# Designing a minibinder for an IS200-like transposase domain protein

The target is a transposase IS200-like domain-containing protein from Bacteroidota. Its binding site spans helices and loops, mixing aromatic and aliphatic side chains with polar ones.

Target sequence: MSENYKVIDSTVPTFITITVVDWVDLLVRPNYCSILDESLNYCIKEKGLSVHAYVYMTSHIHLIVTAFDGELQNVIRDFKKFTSKKLVQAIKEHPESRREWLLRKFSFEAQKSGRAKNYKVWQDGFHPVILDTLEKIEQRLKYIHYNPVEAEIVFHERDYVNSSYRNYEEDNTVFCNVNVEPLWQSVYINRVANALFSSHK

The starting binder, 86 residues long, meets this site with its first two helices.

Starting sequence: MKSDGQLSFELGQMLVRLLREMKKNGVSKEEAKEITNMMIEAYQLGVSDEDMAQIVKYVKQYEDGDLEALTKLKKFLIKLLEEMRQ

Structure prediction before any mutation:
């Protein structure tokens, strides 16, 4: 799927998938996941993104998102561009036993794409699935949180740190690194109203 | 108002759609928030299935272009909340 996917209504929850080129298992280290956390939080704060659910698998991520202050495809493009730069920087500058192999792979994928850049980390596109019914939302929310259990990484969703499962528990003491907006909290409705009726939009 | 609680999946989705429609039709921020807050309060106070179905009906009528359905919804919510707060 190409980067040119247009989401007709960015305020409808949309399920997306962002995949590392050739399904390389890049995202197995906490520092790479921290780059994703920081970048999502930047988009939430500065680019009008709401993240309702997420999971970081080893070679891809799934998100359920809305964008209220712009087009979702543009926010996701910026996220991919920024994280690609930061991930490559982290591979070069931090302990990484796969460094030479990863950089060679991402350089090869950049050459193969014919683009004027040194490295390509992410596949083109983000595979949007519009979640415009209750059934679709429930199915994808369950899918995103169950994915690490299905992949046999953990026995229960609660045990997987790199997902939004804990944000959906009623326990306010759960710490999460991404500022998730759980679907259908009353405070979320107020945030949507404020975003939609902004005087600068 | 009993804010900050979990909303039903259907109510949350309907509120987002309603906000978008009210913005499209030039409803003020103040009135849009008033209407959605009344819907949230009715839910938090335990609105009946019958009354929720009527709310859904007015919202669908409004989404389909019946602009007077919003006025009817607001009046319905005001009356409903007066009864529920007693």
């Amino acid at each position: 799927m190409s980067e040119n996917y247009k989401v007709i209504d960015s305020t409808v929850p949309t399920f997306i998938t962002i995949t590392v080129v050739d399904w390389v298992d890049l995202l197995v280290r906490p520092n790479y996941c921290s780059i994703l956390d920081e970048s999502l939080n930047y988009c939430i704060k500065e680019k009008g993104l709401s993240v309702h659910a997420y999971v970081y698998m080893t070679s891809h991520i799934h998100l359920i998102v809305t964008a209220f202050d712009g087009e979702l495809q543009n926010v996701i493009r910026d996220f991919k561009k920024f994280t690609s730069k930061k991930l490559v920087q982290a591979i070069k500058e931090h302990p990484e036993s796969r460094r030479e192999w990863l950089l060679r792979k991402f350089s090869f994928e950049a050459q193969k794409s014919g683009r004027a850049k040194n490295y390509k980390v992410w596949q083109d596109g983000f595979h949007p699935v519009i979640l415009d019914t209750l059934e679709k939302i429930e199915q994808r929310l369950k899918y995103i949180h169950y994915n690490p259990v299905e992949a046999e990484i953990v026995f229960h969703e609660r045990d997987y740190v790199n997902s939004s499962y804990r944000n959906y528990e009623e326990d306010n003491t759960v710490f999460c690194n991404v500022n998730v907006e759980p679907l259908w909290q009353s405070v979320y409705i107020n945030r949507v109203a404020n975003a939609l009726f902004s005087s600068h939009k | 108002m009993k804010s900050d609680g979990q909303l039903s999946f259907e109510l949350g989705q309907m509120l987002v759609r309603l906000l978008r429609e009210m913005k499209k039709n030039g409803v003020s921020k103040e009135e849009a928030k008033e209407i959605t807050n009344m819907m949230i309060e009715a839910y938090q106070l335990g609105v009946s299935d019958e009354d929720m179905a009527q709310i859904v009906k007015y919202v669908k009528q409004y989404e389909d272009g019946d602009l007077e359905a919003l006025t009817k919804l607001k009046k319905f919510l005001i009356k409903l909340l007066e009864e529920m707060r007693q």

All structures and outcomes here are computed rather than measured, so real binding may differ. Each trial makes one or more substitutions in the reference, meaning the best binder so far.

## Trial 1: L19F

Binder L19, in helix 1, rests against target V192 and A193. Does L19F weaken the interaction?

Prediction: Yes, it weakens it. No reliable binding mode emerges, perhaps because the ring is too bulky for the space against the target helix. The starting design remains the reference.

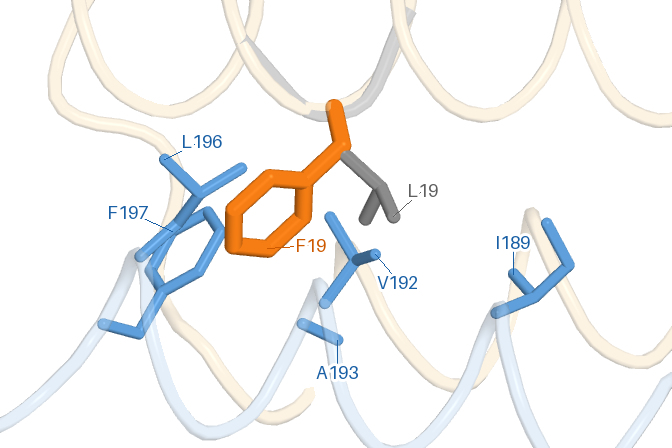
L19F overlaid on the reference pose, with the old side chain gray, the new one orange, and target residues including V192 and A193 blue. Dashes in these pictures mark polar contacts in a single prediction; some don't hold up in repeat predictions, and the text doesn't count them.

## Trial 2: S8R+E10A+R20H

In binder helix 1, S8 grazes target W184, and E10 has no lasting contact. Binder R20 forms a salt bridge with target D9, hydrogen-bonds to T11 and lies against T11 and L196. Is binding preserved, improved or reduced following S8R+E10A+R20H?

Prediction: Greatly improved, and this variant becomes the reference.

Binder R8 hydrogen-bonds to the backbone of target Y168, E169 and E170, forms a salt bridge with D171 and leans on W184. Binder H20 meets target Y5 and L196 and bonds to the K6 backbone, while binder A10 has no steady partner. The pose shifts: binder S3, D4 and G5 gain hydrogen bonds to target E169, and backbone bonds to target W184 and S186 disappear.

Arginine's long, positive side chain plausibly suits this acidic patch, though the trial cannot separate the three substitutions.

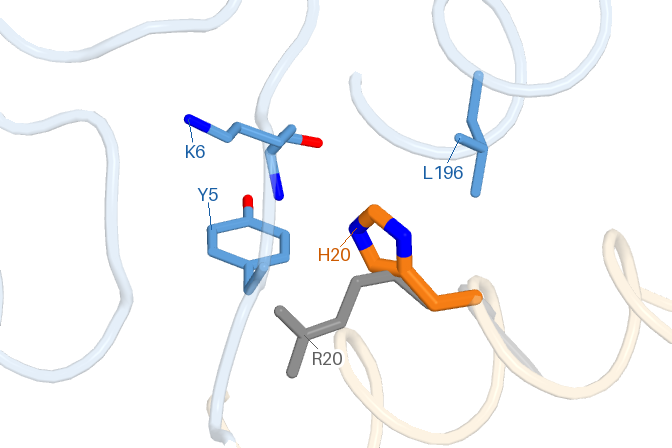
R20H beside target Y5, K6 and L196, with the old binder overlaid on the new pose.

## Trial 3: R8S+H20K+E21K

Binder R8 engages the target's acidic patch, and H20 contacts target Y5, K6 and L196. Binder E21, also in helix 1, has no steady contact. Should R8S+H20K+E21K be avoided?

Prediction: Yes, binding drops sharply. The binder has no dependable placement. Losing the arginine's bonds is a plausible cause, but the other two substitutions may contribute.

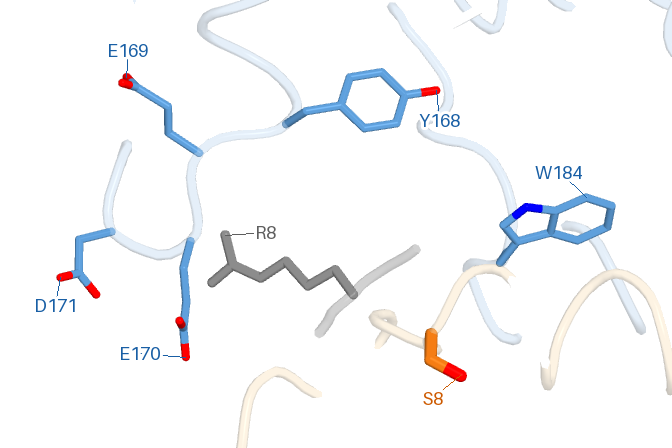
R8S beside target Y168, E169, E170, D171 and W184.

## Trial 4: Y43F

Binder Y43, in helix 2, lies against target W184. Does the Y43F variant gain or lose affinity compared with the reference?

Prediction: It loses a great deal. No convincing complex forms. Phenylalanine keeps the ring and lacks only the hydroxyl, so the contacts do not explain the loss.

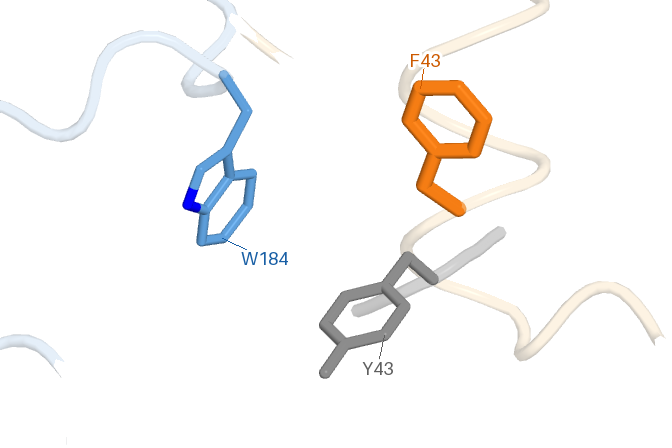
Y43F beside target W184.

## Trial 5: K23A

Binder K23, in helix 1, hydrogen-bonds to the backbone of target L196 and lies along L196 and F197. What is the net effect of K23A on binding?

Prediction: A large net loss. The pose becomes uncertain. Lysine probably does two jobs, packing with its carbon chain and bonding with its amine, and alanine is too short for either.

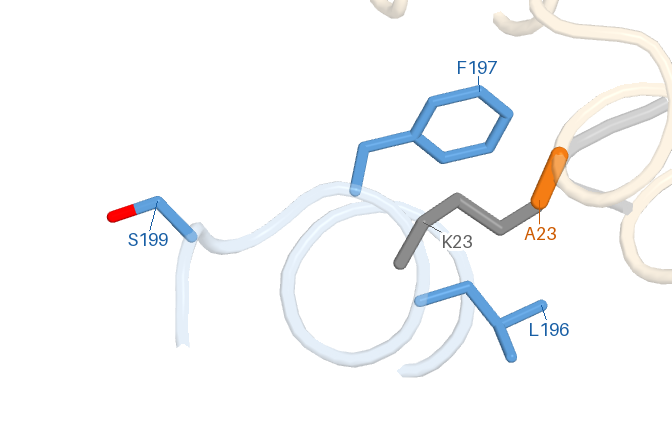
K23A beside target L196, F197 and S199.

## Trial 6: G5H+G12F+L19A

In binder helix 1, the G5 backbone bonds to target E169, G12 skims target L183, W184 and I189, and L19 covers target V192 and A193. Is G5H+G12F+L19A a good or bad idea for binding?

Prediction: A bad idea, as binding falls steeply. No reliable pose is found. Two new rings may crowd the interface while alanine leaves a gap, but no single substitution can be blamed.

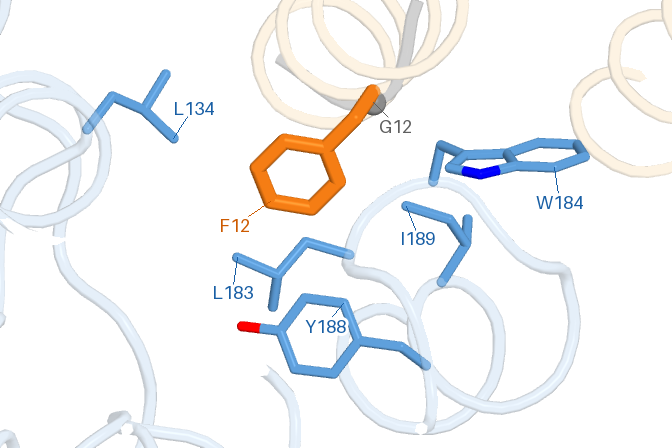
G12F overlaid on the reference pose, near target L183, W184 and I189.

## Trial 7: G12E

Binder G12 has no side chain and only brushes target L183, W184 and I189. Does G12E weaken the interaction?

Prediction: Yes, severely. The binder cannot be placed with confidence. Glutamate likely pushes both bulk and charge into a tight, mostly nonpolar space.

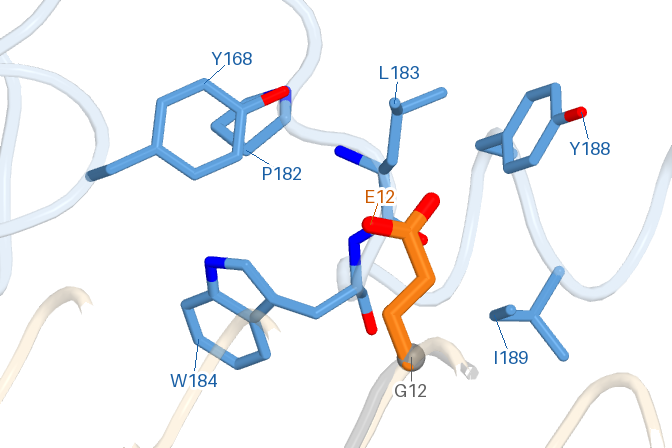
G12E overlaid on the reference pose, near target L183, W184, Y188 and I189.

## Trial 8: G5I

Binder G5 hydrogen-bonds to target E169 through its backbone. Is binding preserved, improved or reduced following G5I?

Prediction: Greatly reduced. No clear binding mode remains. Isoleucine branches close to the backbone and may disturb the local geometry that glycine allows.

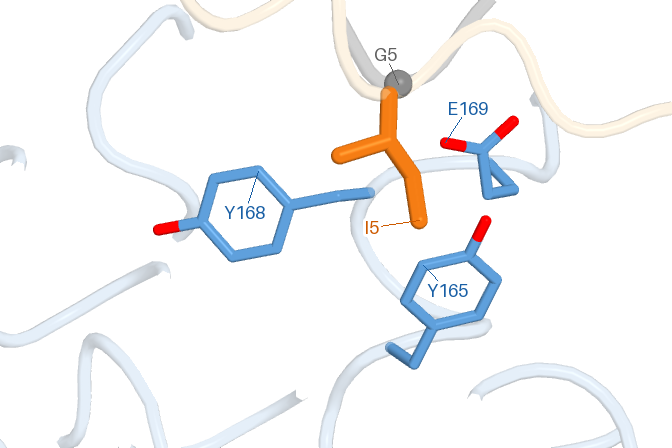
G5I overlaid on the reference pose, near target Y165, Y168 and E169.

## Trial 9: L15A

Binder L15, in helix 1, sits against target I189. Should L15A be avoided?

Prediction: No, it boosts binding, and L15A joins the reference. Binder A15 still reaches target I189, although binder Q13 loses a hydrogen bond to the target L134 backbone. A smaller side chain may let the helix settle more comfortably, but the contacts alone do not explain the gain.

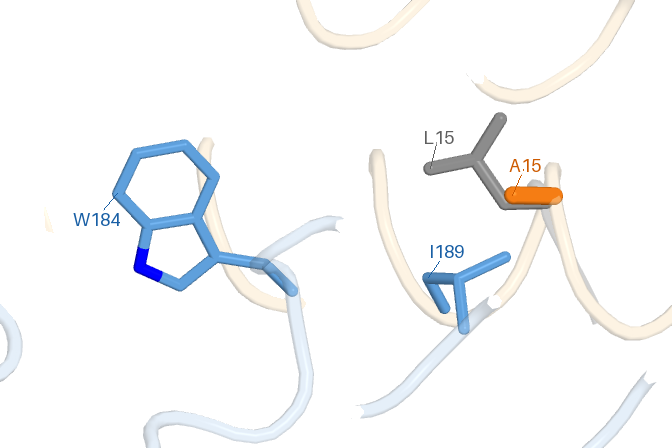
L15A beside target W184 and I189.

## Trial 10: Q13Y

Binder Q13, in helix 1, rests on target L134. Does the Q13Y variant gain or lose affinity compared with the reference?

Prediction: It loses affinity by a wide margin. Binder Y13 meets target T133 instead. Binder G5 loses its bond to target E169, and R8 its bonds to the target Y168 and E169 backbone. The ring may nudge the helix out of alignment.

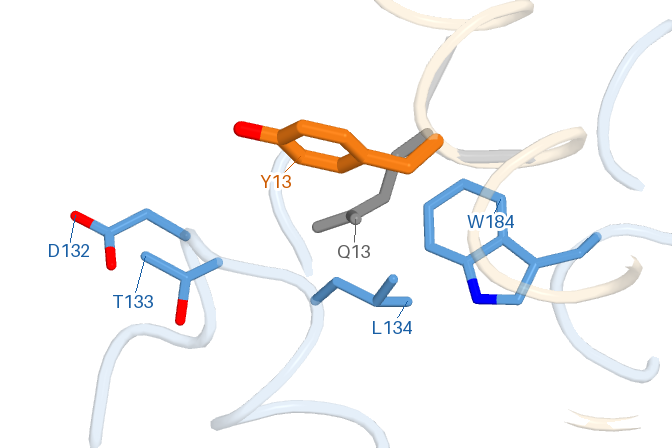
Q13Y near target T133 and L134, with the old binder overlaid on the new pose.

## Trial 11: G5M

In the reference carrying A15, the backbone of binder G5 bonds to target E169. What is the net effect of G5M on binding?

Prediction: A large net loss. Binder M5 nestles against target Y168 and W184, but binder positions 3 and 5 no longer bond to target E169, and R8 releases the target Y168 and E169 backbone. In this setting, the new packing apparently fails to repay the lost hydrogen bonds.

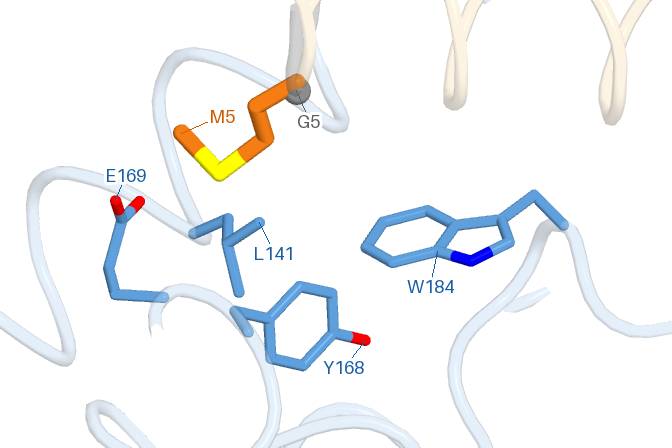
G5M near target Y168, E169 and W184, with the old binder overlaid on the new pose.

## Trial 12: G12S

Binder G12 makes only glancing contact with target L183, W184 and I189. Is G12S a good or bad idea for binding?

Prediction: A bad idea, with a steep drop. No trustworthy pose emerges, suggesting that even a small side chain disturbs the helix's close approach.

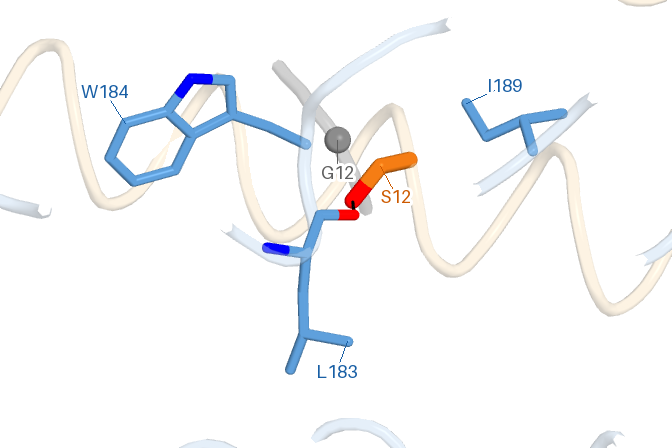
G12S beside target L183, W184 and I189.

## Trial 13: R8S

Binder R8 bonds to the backbone of target Y168 and E169, pairs with D171 and leans on W184. Does R8S alone weaken the interaction?

Prediction: Yes, greatly. Binder S8 only grazes target E170 and W184, and the pose shifts. Binder S3 and G5 let go of target E169, while F9 moves from target I137 to Y168 and W184. This isolates the arginine, whose reach and charge appear to anchor this end of the helix.

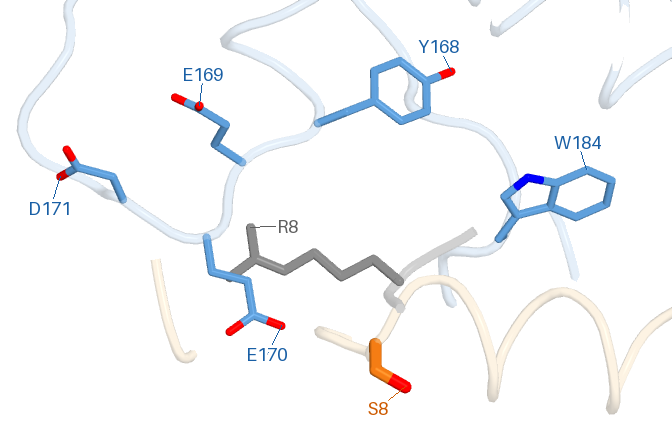
R8S near target Y168, E169, D171 and W184.

## Trial 14: F9L

Binder F9, in helix 1, lies among target I137, E138, L141 and L183. Is binding preserved, improved or reduced following F9L?

Prediction: Improved, and F9L is carried into the reference. Binder L9 trades target L141 for L134 and keeps the other three partners. Leucine may fit this largely aliphatic surface better than a flat ring. The gain comes despite lost contacts from binder R8, R17 and Y43 to target E169, L134 and W184, respectively.

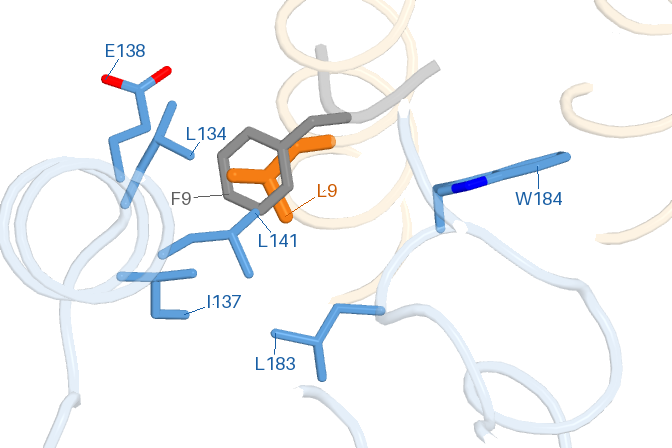
F9L among target L134, I137, E138, L141 and L183.

## Trial 15: G12S

With L9 now in the binder, G12 still skims target L183, W184 and I189. Should G12S be avoided in this setting?

Prediction: Yes, binding drops sharply. Binder S12 bonds to the target L183 backbone and touches W184, and binder I40 gains contact with target S186 and I189. However, binder S3 and G5 lose their bonds to target E169, as does R8 to target Y168. Making room for serine seems to cost more than its new bond provides.

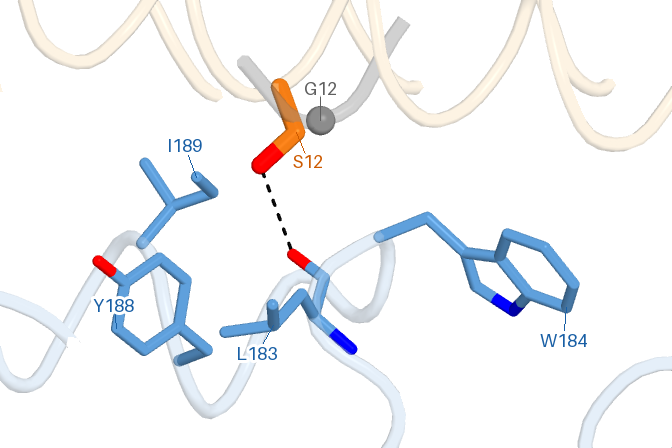
G12S beside target L183, W184, Y188 and I189.

## Trial 16: G5M

Binder G5 retains its backbone bond to target E169 in the reference carrying L9. Does the G5M variant gain or lose affinity here?

Prediction: Neither; affinity is roughly conserved, and the reference keeps glycine. Binder M5 contacts target L141, Y168 and W184, and binder Q6, L9 and I40 gain packing. Hydrogen bonds to target E169 and Y168 are lost.

Only F9L separates this variant from that of trial 11. Leucine may leave target L141 accessible to methionine, helping the new packing offset the lost bonds.

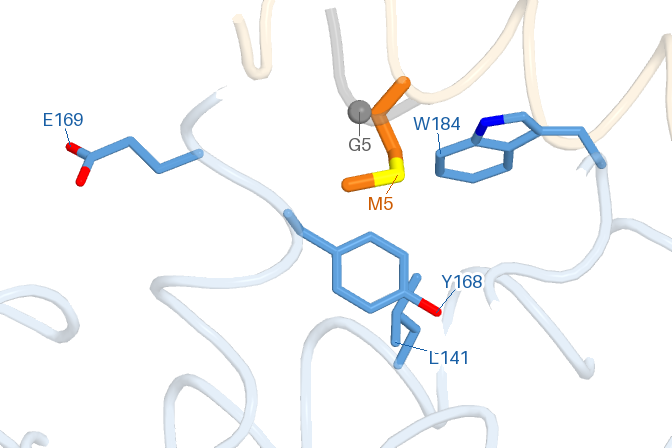
G5M beside target L141, Y168, E169 and W184.

## Trial 17: G12A+V16A+L19F

Along binder helix 1, G12 brushes target L183, W184 and I189, V16 meets target V192, and L19 covers target V192 and A193. What is the net effect of G12A+V16A+L19F on binding?

Prediction: A large net loss. No reliable complex emerges. Earlier trials cast suspicion on added bulk at binder positions 12 and 19, while the effect of V16A alone is unknown.

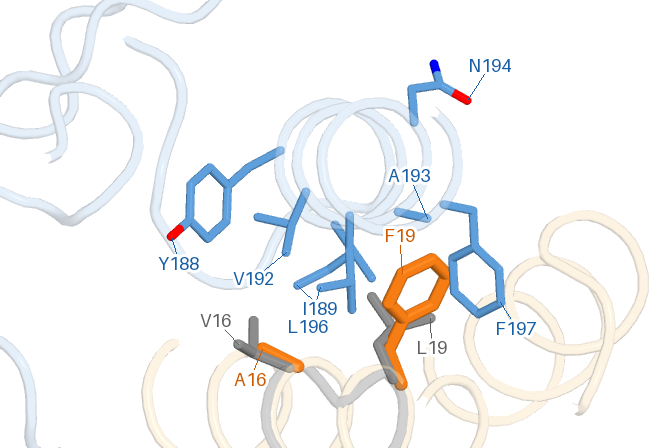
L19F+V16A overlaid on the reference pose, near target I189, V192, A193 and L196.

## The resulting design: S8R+F9L+E10A+L15A+R20H

The best design overall comes from trial 14. It has a confidently modelled interface and is predicted to bind far better than the start.

Final sequence: MKSDGQLRLALGQMAVRLLHEMKKNGVSKEEAKEITNMMIEAYQLGVSDEDMAQIVKYVKQYEDGDLEALTKLKKFLIKLLEEMRQ

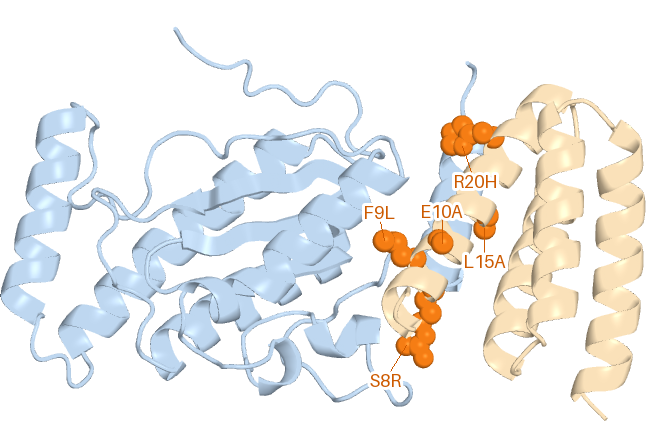
The final complex, with the target pale blue, the binder pale orange and the side chains that differ from the start as orange spheres.

## What this target wants from a binder

The predictions favor a polar anchor at the beginning of helix 1. Arginine at binder position 8 reaches target D171 and the nearby backbone, supported by binder S3 and G5 bonding to target E169. Replacing that arginine with serine is strongly disfavored.

Along the helix, they favor modest side chains: leucine over phenylalanine at binder positions 9 and 19, glutamine over tyrosine at 13, and alanine over leucine at 15. Binder position 12 is best left as glycine, since every variant that replaces it is predicted to bind far worse. Glycine is also the safer choice at binder position 5, where isoleucine fares poorly and methionine is tolerated only alongside L9.

Farther along, binder V16 and H20 cover target V192 and L196, though neither is tested alone. Binder position 23 favors lysine over alanine, probably for its reach to target L196 and F197. In helix 2, binder K29 and A32 also meet target F197, while K33 and N37 bond to target N194 and N190. Keeping binder Y43 is prudent, although its role is unexplained.

Overall, the predictions discourage extra bulk on the contact face of helix 1, especially where a new contact comes at the expense of hydrogen bonds to the target's acidic patch.